The target was acyl-ACP thioesterase.

Target sequence: MMKWAEVRELYPNKFIKFEVLDYNTIDNKRHVNDIAIIKVINDGKEAMKEFSLCKEGQFVYSTKNEQIAIEVVKYIGIRRSS

Starting antibody Fv, with each chain numbered sequentially: VH: EVQLVQSGAEVKKPGESLKISCKGSGYSFTSYRIGWVRQMPGKGLEWMGIINPSNSDARYSPSFQGQVTISADKSISTAYLQWSSLKASDTAMYYCARYDFNDSAFDFWGQGTLVTVSS VL: DIQMTQSPSSLSASVGDRVTITCRASQSVGSKLNWYQQKPGKAPKLLIYAASKLQSGVPSRFSGSGSGTDFTLTISSLQPEDFATYYCQQDLFTPSTFGQGTKVEVK

Here is the predicted structure of the unmutated complex.
């Protein structure tokens, strides 16, 4: 389990499939603090496949993102940034 | 002094329910996650899952998802592992361990709870 | 899941021997690799975390090295209390996974 900043240092220019373990909610967005890595992905095509397989609480983001902020929705609607 | 004290050994029959406990003391209980580790007789260690006692967020290994429930009662500094219907294959030693997020390691362990399930 | 393979599965050694145990991950786990000692009838005890960092209270004869996929636990001069089973654990990926263990026995 680790912070997003540490993941970025270990895996620059990669896609990460992860579970969000801890976040702060500010202005209806969840700012991710702690994650558990499920998979490190090199290829954008595979990243899109893995995103389509995400369960609730799972996400795929590129480590090019300095920070991860997830829109809070009342129903289903997990989003990603790249 | 950090301590994790587990409930006593259990002898059960298949189909019975069971809830075992792990009480933490000597530290801020809600500041650390608690993991559960299975060790079948003569076998190695298996990571079952982990809980954040501050918010009761439990995460499971896929091998144990739906097979057990991990919970915590932070008011009494206690984590739990429970089965709704035990199987003979659940016979094992079960450890709780304190997870240090900064070190990514289990730094303190309970003494273990032996669960025996037989006809 | 990340498979952790320890070598050897068991070894016989004498007091004073240098003992080396290896752990191989099925893919890179960076430095998120821990070593535990377990004596018969006892809970595991953390020895090494972050591949090479010695836990408080652990004797300096224990050391860890490696990164990525290949890791080594070394006991520089085996003592009588060091006969035990040793486990590696990766904690980079969920689920966290342990190696199958290495039993260090009296020769």
């Amino acid at each position: 389990m680790m912070k997003w900043a540490e993941v970025r240092e270990l895996y620059p220019n990669k896609f990460i499939k992860f579970e969000v373990l801890d976040y702060n909610t500010i202005d209806n967005k969840r700012h991710v603090n702690d994650i558990a890595i499920i998979k490190v992905i090199n290829d954008g095509k595979e990243a899109m496949k893995e995103f389509s397989l995400c369960k609730e609480g799972q996400f795929v983001y590129s480590t090019k993102n300095e920070q991860i902020a997830i829109e809070v929705v009342k129903y289903i609607g997990i989003r990603r940034s790249s | 002094e950090v301590q994790l004290v587990q409930s006593g050994a259990e002898v059960k029959k298949p189909g019975e329910s069971l809830k075992i406990s792990c009480k933490g003391s000597g530290y801020s209980f809600t500041s650390y996650r608690i993991g559960w580790v299975r060790q079948m007789p003569g076998k190695g260690l298996e990571w079952m899952g982990i809980i954040n006692p501050s918010n009761s967020d439990a995460r499971y290994s896929p091998s144990f998802q739906g097979q057990v429930t991990i919970s915590a009662d932070k008011s009494i500094s206690t984590a739990y592992l429970q089965w709704s219907s035990l199987k003979a294959s659940d016979t094992a030693m079960y450890y709780c361990a304190r997870y240090d997020f900064n070190d990514s390691a289990f730094d303190f362990w309970g003494q273990g709870t032996l669960v025996t399930v037989s006809s | 899941d990340i498979q952790m393979t320890q070598s050897p599965s068991s070894l016989s050694a004498s007091v004073g021997d240098r003992v080396t145990i290896t752990c191989r991950a099925s893919q890179s786990v960076g430095s998120k690799l821990n070593w535990y000692q377990q004596k018969p009838g006892k809970a595991p005890k953390l020895l090494i975390y972050a591949a090479s960092k010695l836990q408080s209270g652990v004797p300096s004869r224990f050391s860890g090295s490696g990164s990525g996929t290949d890791f080594t636990l070394t006991i520089s001069s085996l003592q009588p209390e060091d006969f035990a089973t040793y486990y590696c654990q990766q904690d980079l990926f969920t689920p966290s996974t342990f190696g199958q263990g290495t039993k260090v026995e009296v020769k």

Every structure and outcome here reflects how a computer model saw the interface, and none was measured at the bench.

## Round 1: heavy-chain R33V

Heavy-chain R33V gave a far worse predicted binder. In the parent sequence, this CDR-H1 arginine lay against target M1, and with valine the antibody could no longer be placed reliably on the target. The short, branched side chain probably lacked the reach this position needed.

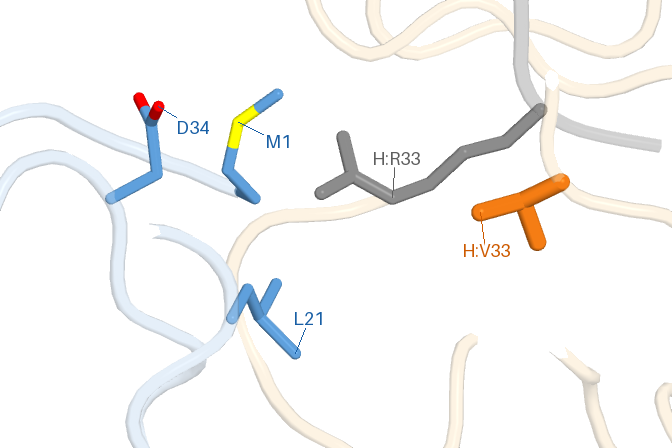
Heavy-chain R33V near target M1, L21 and D34, with the old side chain in gray, the new one in orange and target residues in blue. Throughout, dashed lines are the polar contacts of just the one model drawn; only those that persist from model to model count as bonds in the text.

## Round 2: heavy-chain R59V

In this model, heavy-chain R59V appeared to leave binding about where it was, and the parent sequence was kept. The CDR-H2 arginine had formed a salt bridge with target E19, hydrogen-bonded to the V20 backbone and leaned on L21. Valine only packed against E19 and L21. The pose also moved, costing the light chain its salt bridge from K32 to target E6 and its packing on target Y11 and K39. The contacts did not explain why these losses were tolerated.

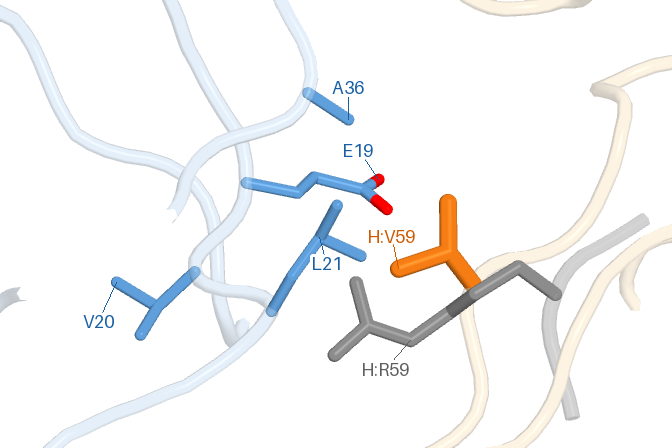
Heavy-chain R59V with target E19, V20, L21 and A36.

## Round 3: heavy-chain Y99T and F101V

With heavy-chain Y99T and F101V included, the binder was expected to fall far short of the parent sequence. Both aromatics sat in CDR-H3, where Y99 packed against target M1 and hydrogen-bonded to its backbone, while F101 covered M1, M2, K3 and D34. The variant had no convincing pose. Shrinking both probably removed much of the surface cradling the target's N-terminus, though their separate costs were unknown.

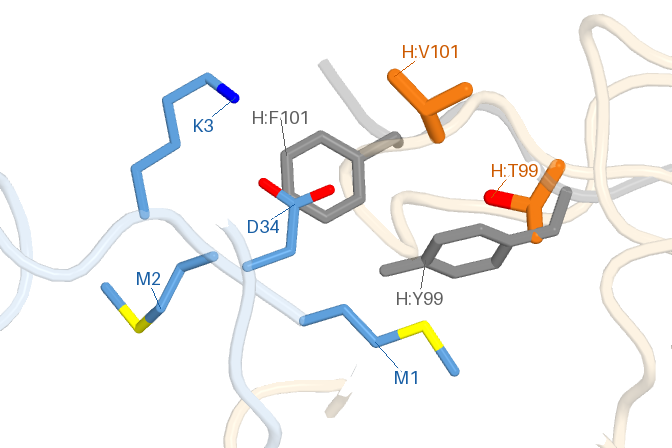
Heavy-chain Y99T and F101V, laid onto the parent pose, with target M1, M2, K3 and D34.

## Round 4: light-chain F93Y and T94R

Light-chain F93Y with T94R made a much poorer predicted binder. In CDR-L3, F93 had rested on target I37, K39 and V40, while T94 touched A36 and I38 and made a backbone-to-backbone hydrogen bond with I37. No dependable complex emerged. An added hydroxyl and a long, charged side chain may have suited this largely hydrophobic strand badly, but neither could be blamed alone.

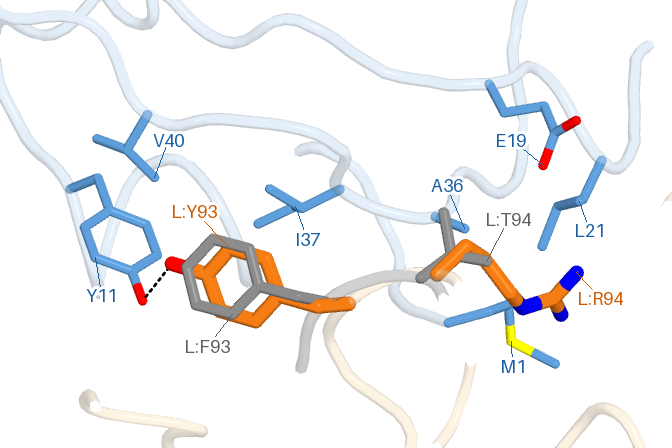
Light-chain F93Y and T94R with target residues including A36, I37 and V40.

## Round 5: light-chain F93A

Light-chain F93A appeared to leave the modelled binder far worse at engaging the target. Alanine removed the whole ring that had covered target I37, K39 and V40, and the placement of the antibody became uncertain. That suggested the ring was an important hydrophobic anchor.

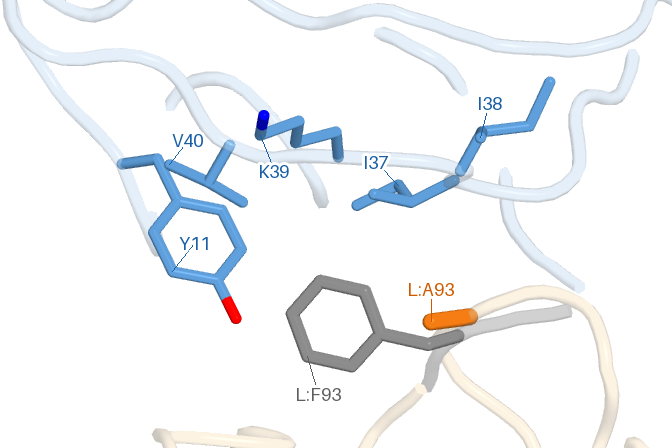
Light-chain F93A with target Y11, I37, I38, K39 and V40.

## Round 6: light-chain F93L

Carrying light-chain F93L, the binder was predicted to trail the parent sequence badly. Leucine preserved the nonpolar character of phenylalanine, yet the model again could not settle on a pose. Hydrophobicity alone seemed insufficient over target I37 and V40, where the broad, flat ring probably fitted better than a branched chain.

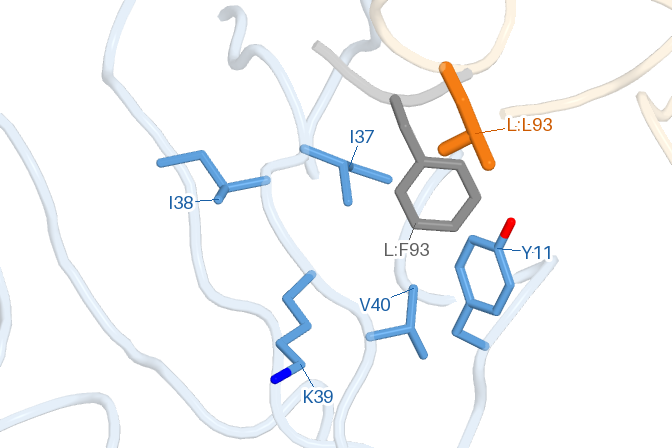
Light-chain F93L with target Y11, I37, I38, K39 and V40.

## Round 7: light-chain L92K and T94L

Light-chain L92K with T94L produced a far weaker predicted binder. L92, also in CDR-L3, had nestled against target M2, Y11 and I37, and T94 had lain along A36 to I38. The variant found no trustworthy binding mode. Either the charge at 92 or the larger, differently branched side chain at 94 could have been responsible.

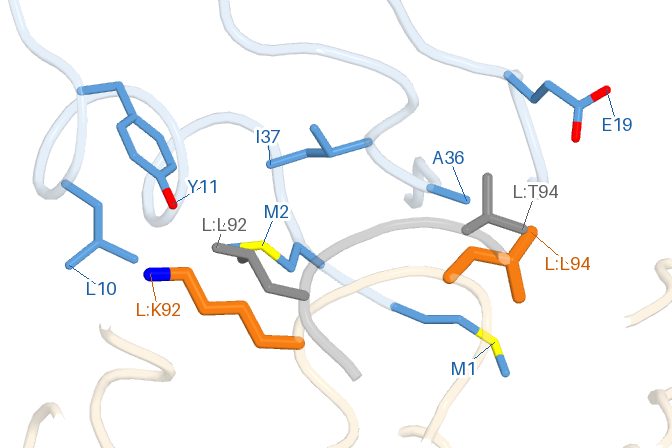
Light-chain L92K and T94L with target residues including M2, Y11, A36 and I37.

## Round 8: heavy-chain I50S

In the model, heavy-chain I50S appeared to weaken binding. The CDR-H2 isoleucine had pressed against target M1, whereas serine made no lasting contact. Heavy-chain Y99 and F101 also let go of M1. New hydrogen bonds, from light-chain S28 to target Y11 and from the light-chain L92 backbone to target I37, did not compensate. I50 probably formed one wall of a hydrophobic pocket for the methionine.

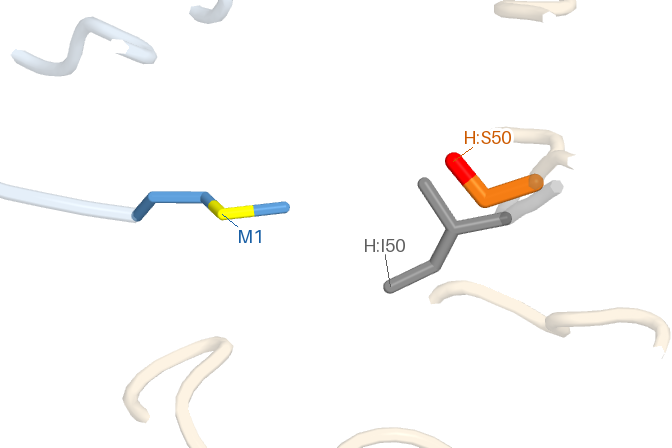
Heavy-chain I50S with target M1.

## Round 9: light-chain L92Y

With light-chain L92Y in place, the binder was expected to perform far below the parent sequence. Leucine had fitted among target M2, Y11 and I37, but tyrosine left the complex poorly defined. Its large, rigid ring may have needed more room than the site offered.

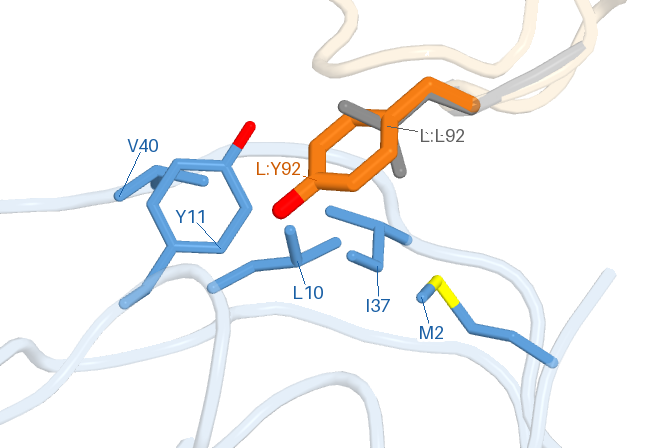
Light-chain L92Y, laid onto the parent pose, with target M2, L10, Y11, I37 and V40.

## Round 10: heavy-chain D57M and light-chain T94I

Heavy-chain D57M with light-chain T94I gave a better predicted binder, which became the parent sequence. The CDR-H2 aspartate had only grazed target L21, whereas methionine spread across V20, L21 and Y23, a surface suited to a flexible, nonpolar chain. Light-chain I94, beta-branched like threonine, kept the packing on target A36 and I38 and the backbone bond to I37.

Elsewhere, heavy-chain N55 gained a hydrogen bond to target D22 and heavy-chain R59 packed against E19, while light-chain L92 and F93 lost target Y11 and K39, respectively. This round could not divide the credit between the changes.

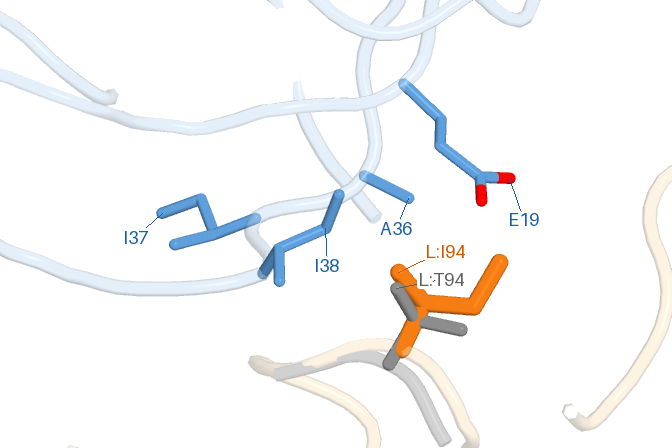
Light-chain T94I with target E19, A36, I37 and I38.

## Round 11: heavy-chain I50T

In this model, heavy-chain I50T appeared to make binding far worse. Threonine kept isoleucine's branching but could not maintain the contact with target M1, and heavy-chain M57 slipped off target V20. As with serine, a smaller polar residue seemed a poor lining for the M1 pocket.

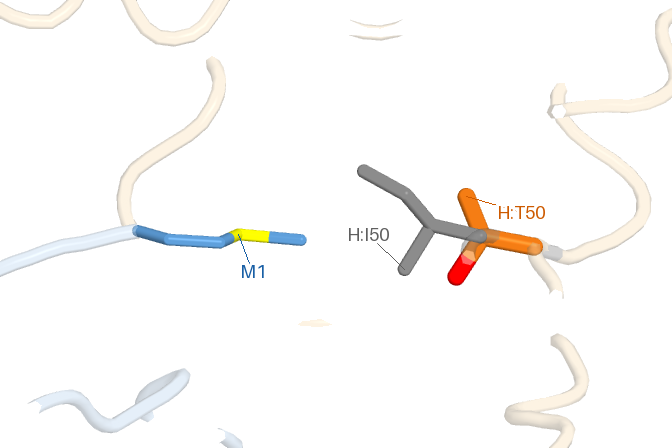
Heavy-chain I50T with target M1.

## Round 12: light-chain L92K

With light-chain L92K alone, the binder was expected to lag far behind the parent sequence. The leucine now packed only against target M2, yet replacing it with lysine left no credible pose. A long, positively charged side chain was probably hard to accommodate there, which may also have contributed in round 7.

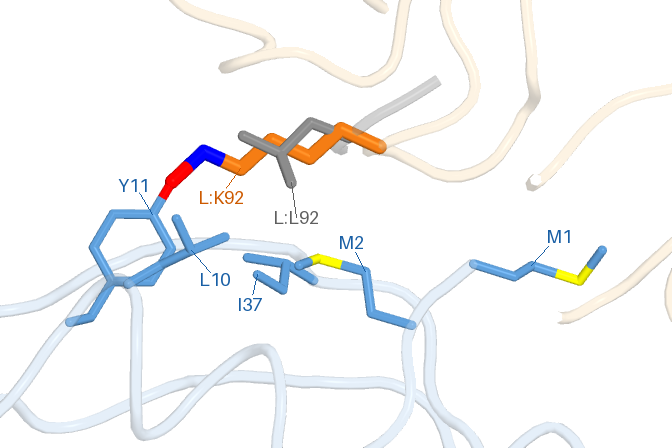
Light-chain L92K with target M1, M2, L10, Y11 and I37.

## Round 13: light-chain F93Y

Light-chain F93Y made a worse predicted binder. Tyrosine retained phenylalanine's packing on target I37 and V40 and even added I38, so the contacts did not account for the decline. One possibility was the cost of holding a hydroxyl against a nonpolar surface without a hydrogen-bond partner.

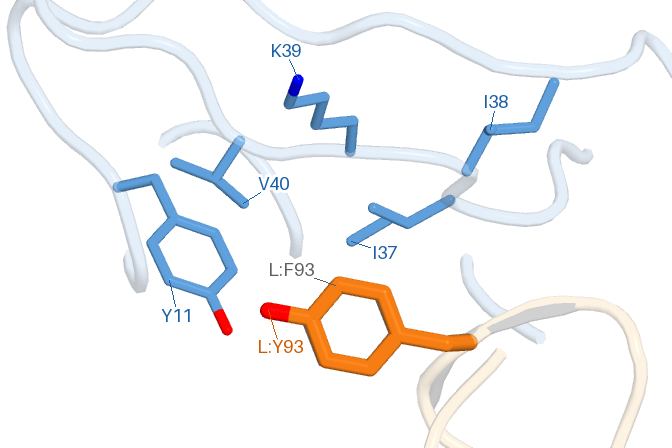
Light-chain F93Y with target Y11, I37, I38, K39 and V40.

## Round 14: light-chain L92N

Light-chain L92N appeared to improve binding in the model and was carried into the parent sequence. Asparagine gave up leucine's packing on target M2 and instead hydrogen-bonded to Y11. Set beside tyrosine and lysine, it suggested that this site accepted a compact, neutral side chain and rewarded one that could pair with Y11.

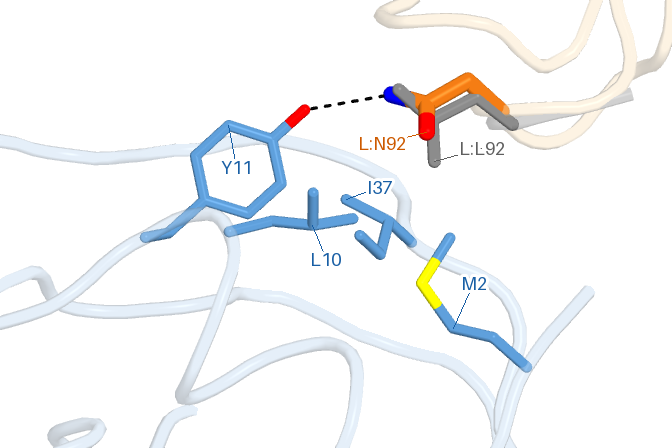
Light-chain L92N with target M2, L10, Y11 and I37.

## Round 15: heavy-chain F101V and light-chain I94M

With heavy-chain F101V and light-chain I94M together, the binder was predicted to fall well below the parent sequence. F101 had spanned target M1, M2, K3 and D34, but valine merely brushed M1 and D34. Light-chain M94 preserved isoleucine's contacts with target A36, I37 and I38. The missing ring therefore looked the likelier cause, although neither change was tested alone.

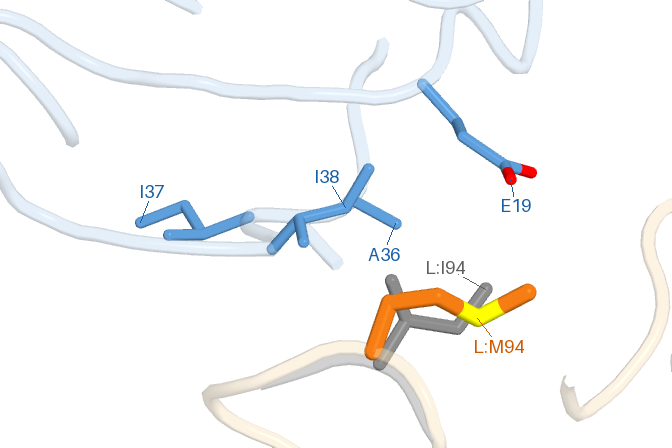
Light-chain I94M with target E19, A36, I37 and I38.

## Round 16: heavy-chain R33Y

Heavy-chain R33Y gave a stronger predicted binder and joined the parent sequence. By this stage the arginine formed a salt bridge with target D34. Tyrosine replaced it with a hydrogen bond and also packed against D34 and L21, while heavy-chain N52 and N55 gained hydrogen bonds to the L21 backbone. Unlike valine, tyrosine probably kept the necessary reach and polar tip, with its ring adding useful surface.

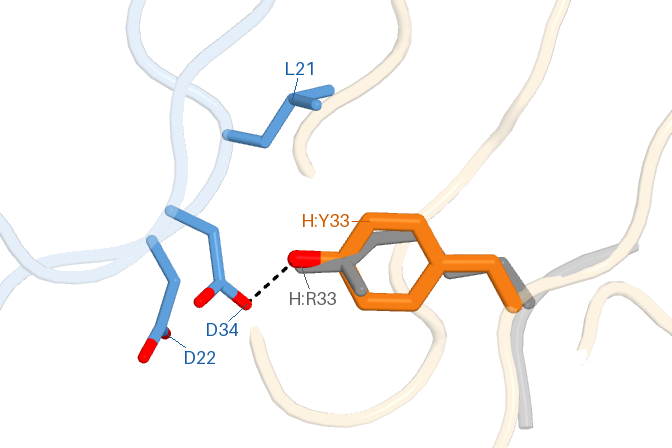
Heavy-chain R33Y with target L21, D22 and D34.

## Round 17: heavy-chain R59I

In this model, heavy-chain R59I appeared to leave the binder far worse. Arginine had lain against target E19 and L21 and hydrogen-bonded to the V20 backbone, and with isoleucine the docking became unreliable. Losing that bond was not a full explanation, since valine had been tolerated in round 2. The remodelled interface may have been less free to shift, or isoleucine may simply have fitted less well.

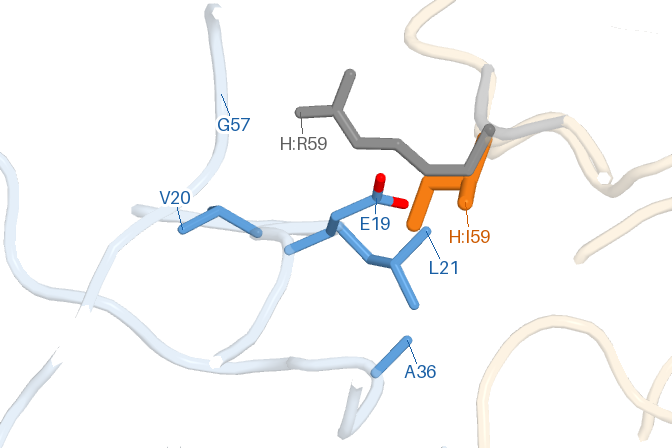
Heavy-chain R59I, laid onto the parent pose, with target E19, V20, L21, A36 and G57.

## Round 18: heavy-chain M57D

With heavy-chain M57D restoring the original residue, the binder was expected to do far worse than the parent sequence. Methionine's packing on target V20, L21 and Y23 vanished, and aspartate formed no persistent contact. Heavy-chain N55 also lost its hydrogen bonds to the target L21 backbone and D22. This isolated the value of M57 in this background and suggested that a short acid was ill suited to a hydrophobic patch beside D22.

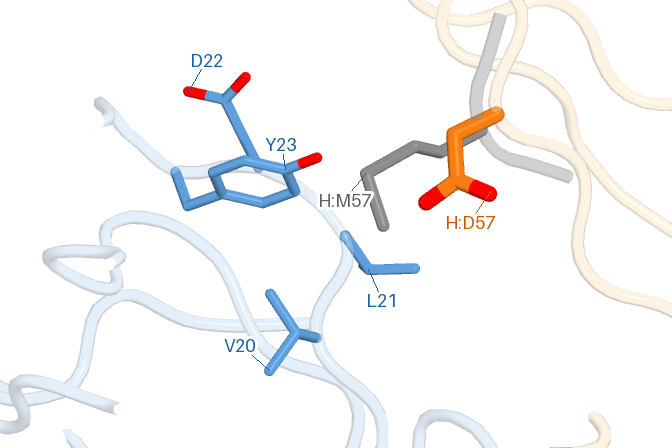
Heavy-chain M57D with target V20, L21, D22 and Y23.

## What the predictions favored

The best design came from round 16 and combined heavy-chain R33Y and D57M with light-chain L92N and T94I. It had a well-defined modelled interface and was predicted to bind far better than the starting antibody.

Final sequence: VH: EVQLVQSGAEVKKPGESLKISCKGSGYSFTSYYIGWVRQMPGKGLEWMGIINPSNSMARYSPSFQGQVTISADKSISTAYLQWSSLKASDTAMYYCARYDFNDSAFDFWGQGTLVTVSS VL: DIQMTQSPSSLSASVGDRVTITCRASQSVGSKLNWYQQKPGKAPKLLIYAASKLQSGVPSRFSGSGSGTDFTLTISSLQPEDFATYYCQQDNFIPSTFGQGTKVEVK

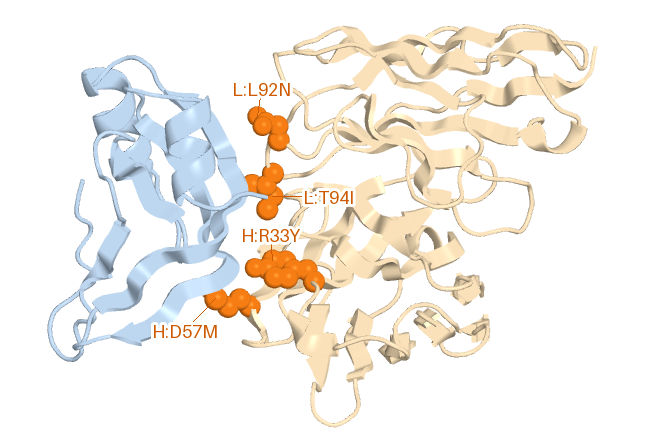
The final complex, with the target in pale blue, the binder in pale orange and side chains that differ from the start as orange spheres.

At the target's N-terminus, the predictions favored enclosing M1 with large hydrophobic side chains: heavy-chain I50, Y99 and F101, the aromatics having been changed only in combinations. Light-chain D91 held the M1 backbone, and light-chain K32 paired with target E6.

Along target V20 to Y23, they favored a flexible nonpolar residue, heavy-chain M57, with hydrogen bonds from heavy-chain N52, N55 and R59. Tyrosine at heavy-chain 33 bridged target L21 and D34. Over target A36 to V40, phenylalanine was preferred at light-chain 93, while light-chain I94 maintained the backbone pairing, though its own benefit was never isolated. Near target Y11, light-chain 92 did best with a compact, neutral hydrogen-bonding side chain.

The predictions argued against small polar residues at heavy-chain 50, valine at 33, aspartate at 57 and isoleucine at 59. In the light chain, they disfavored lysine or tyrosine at 92 and every replacement tried for F93.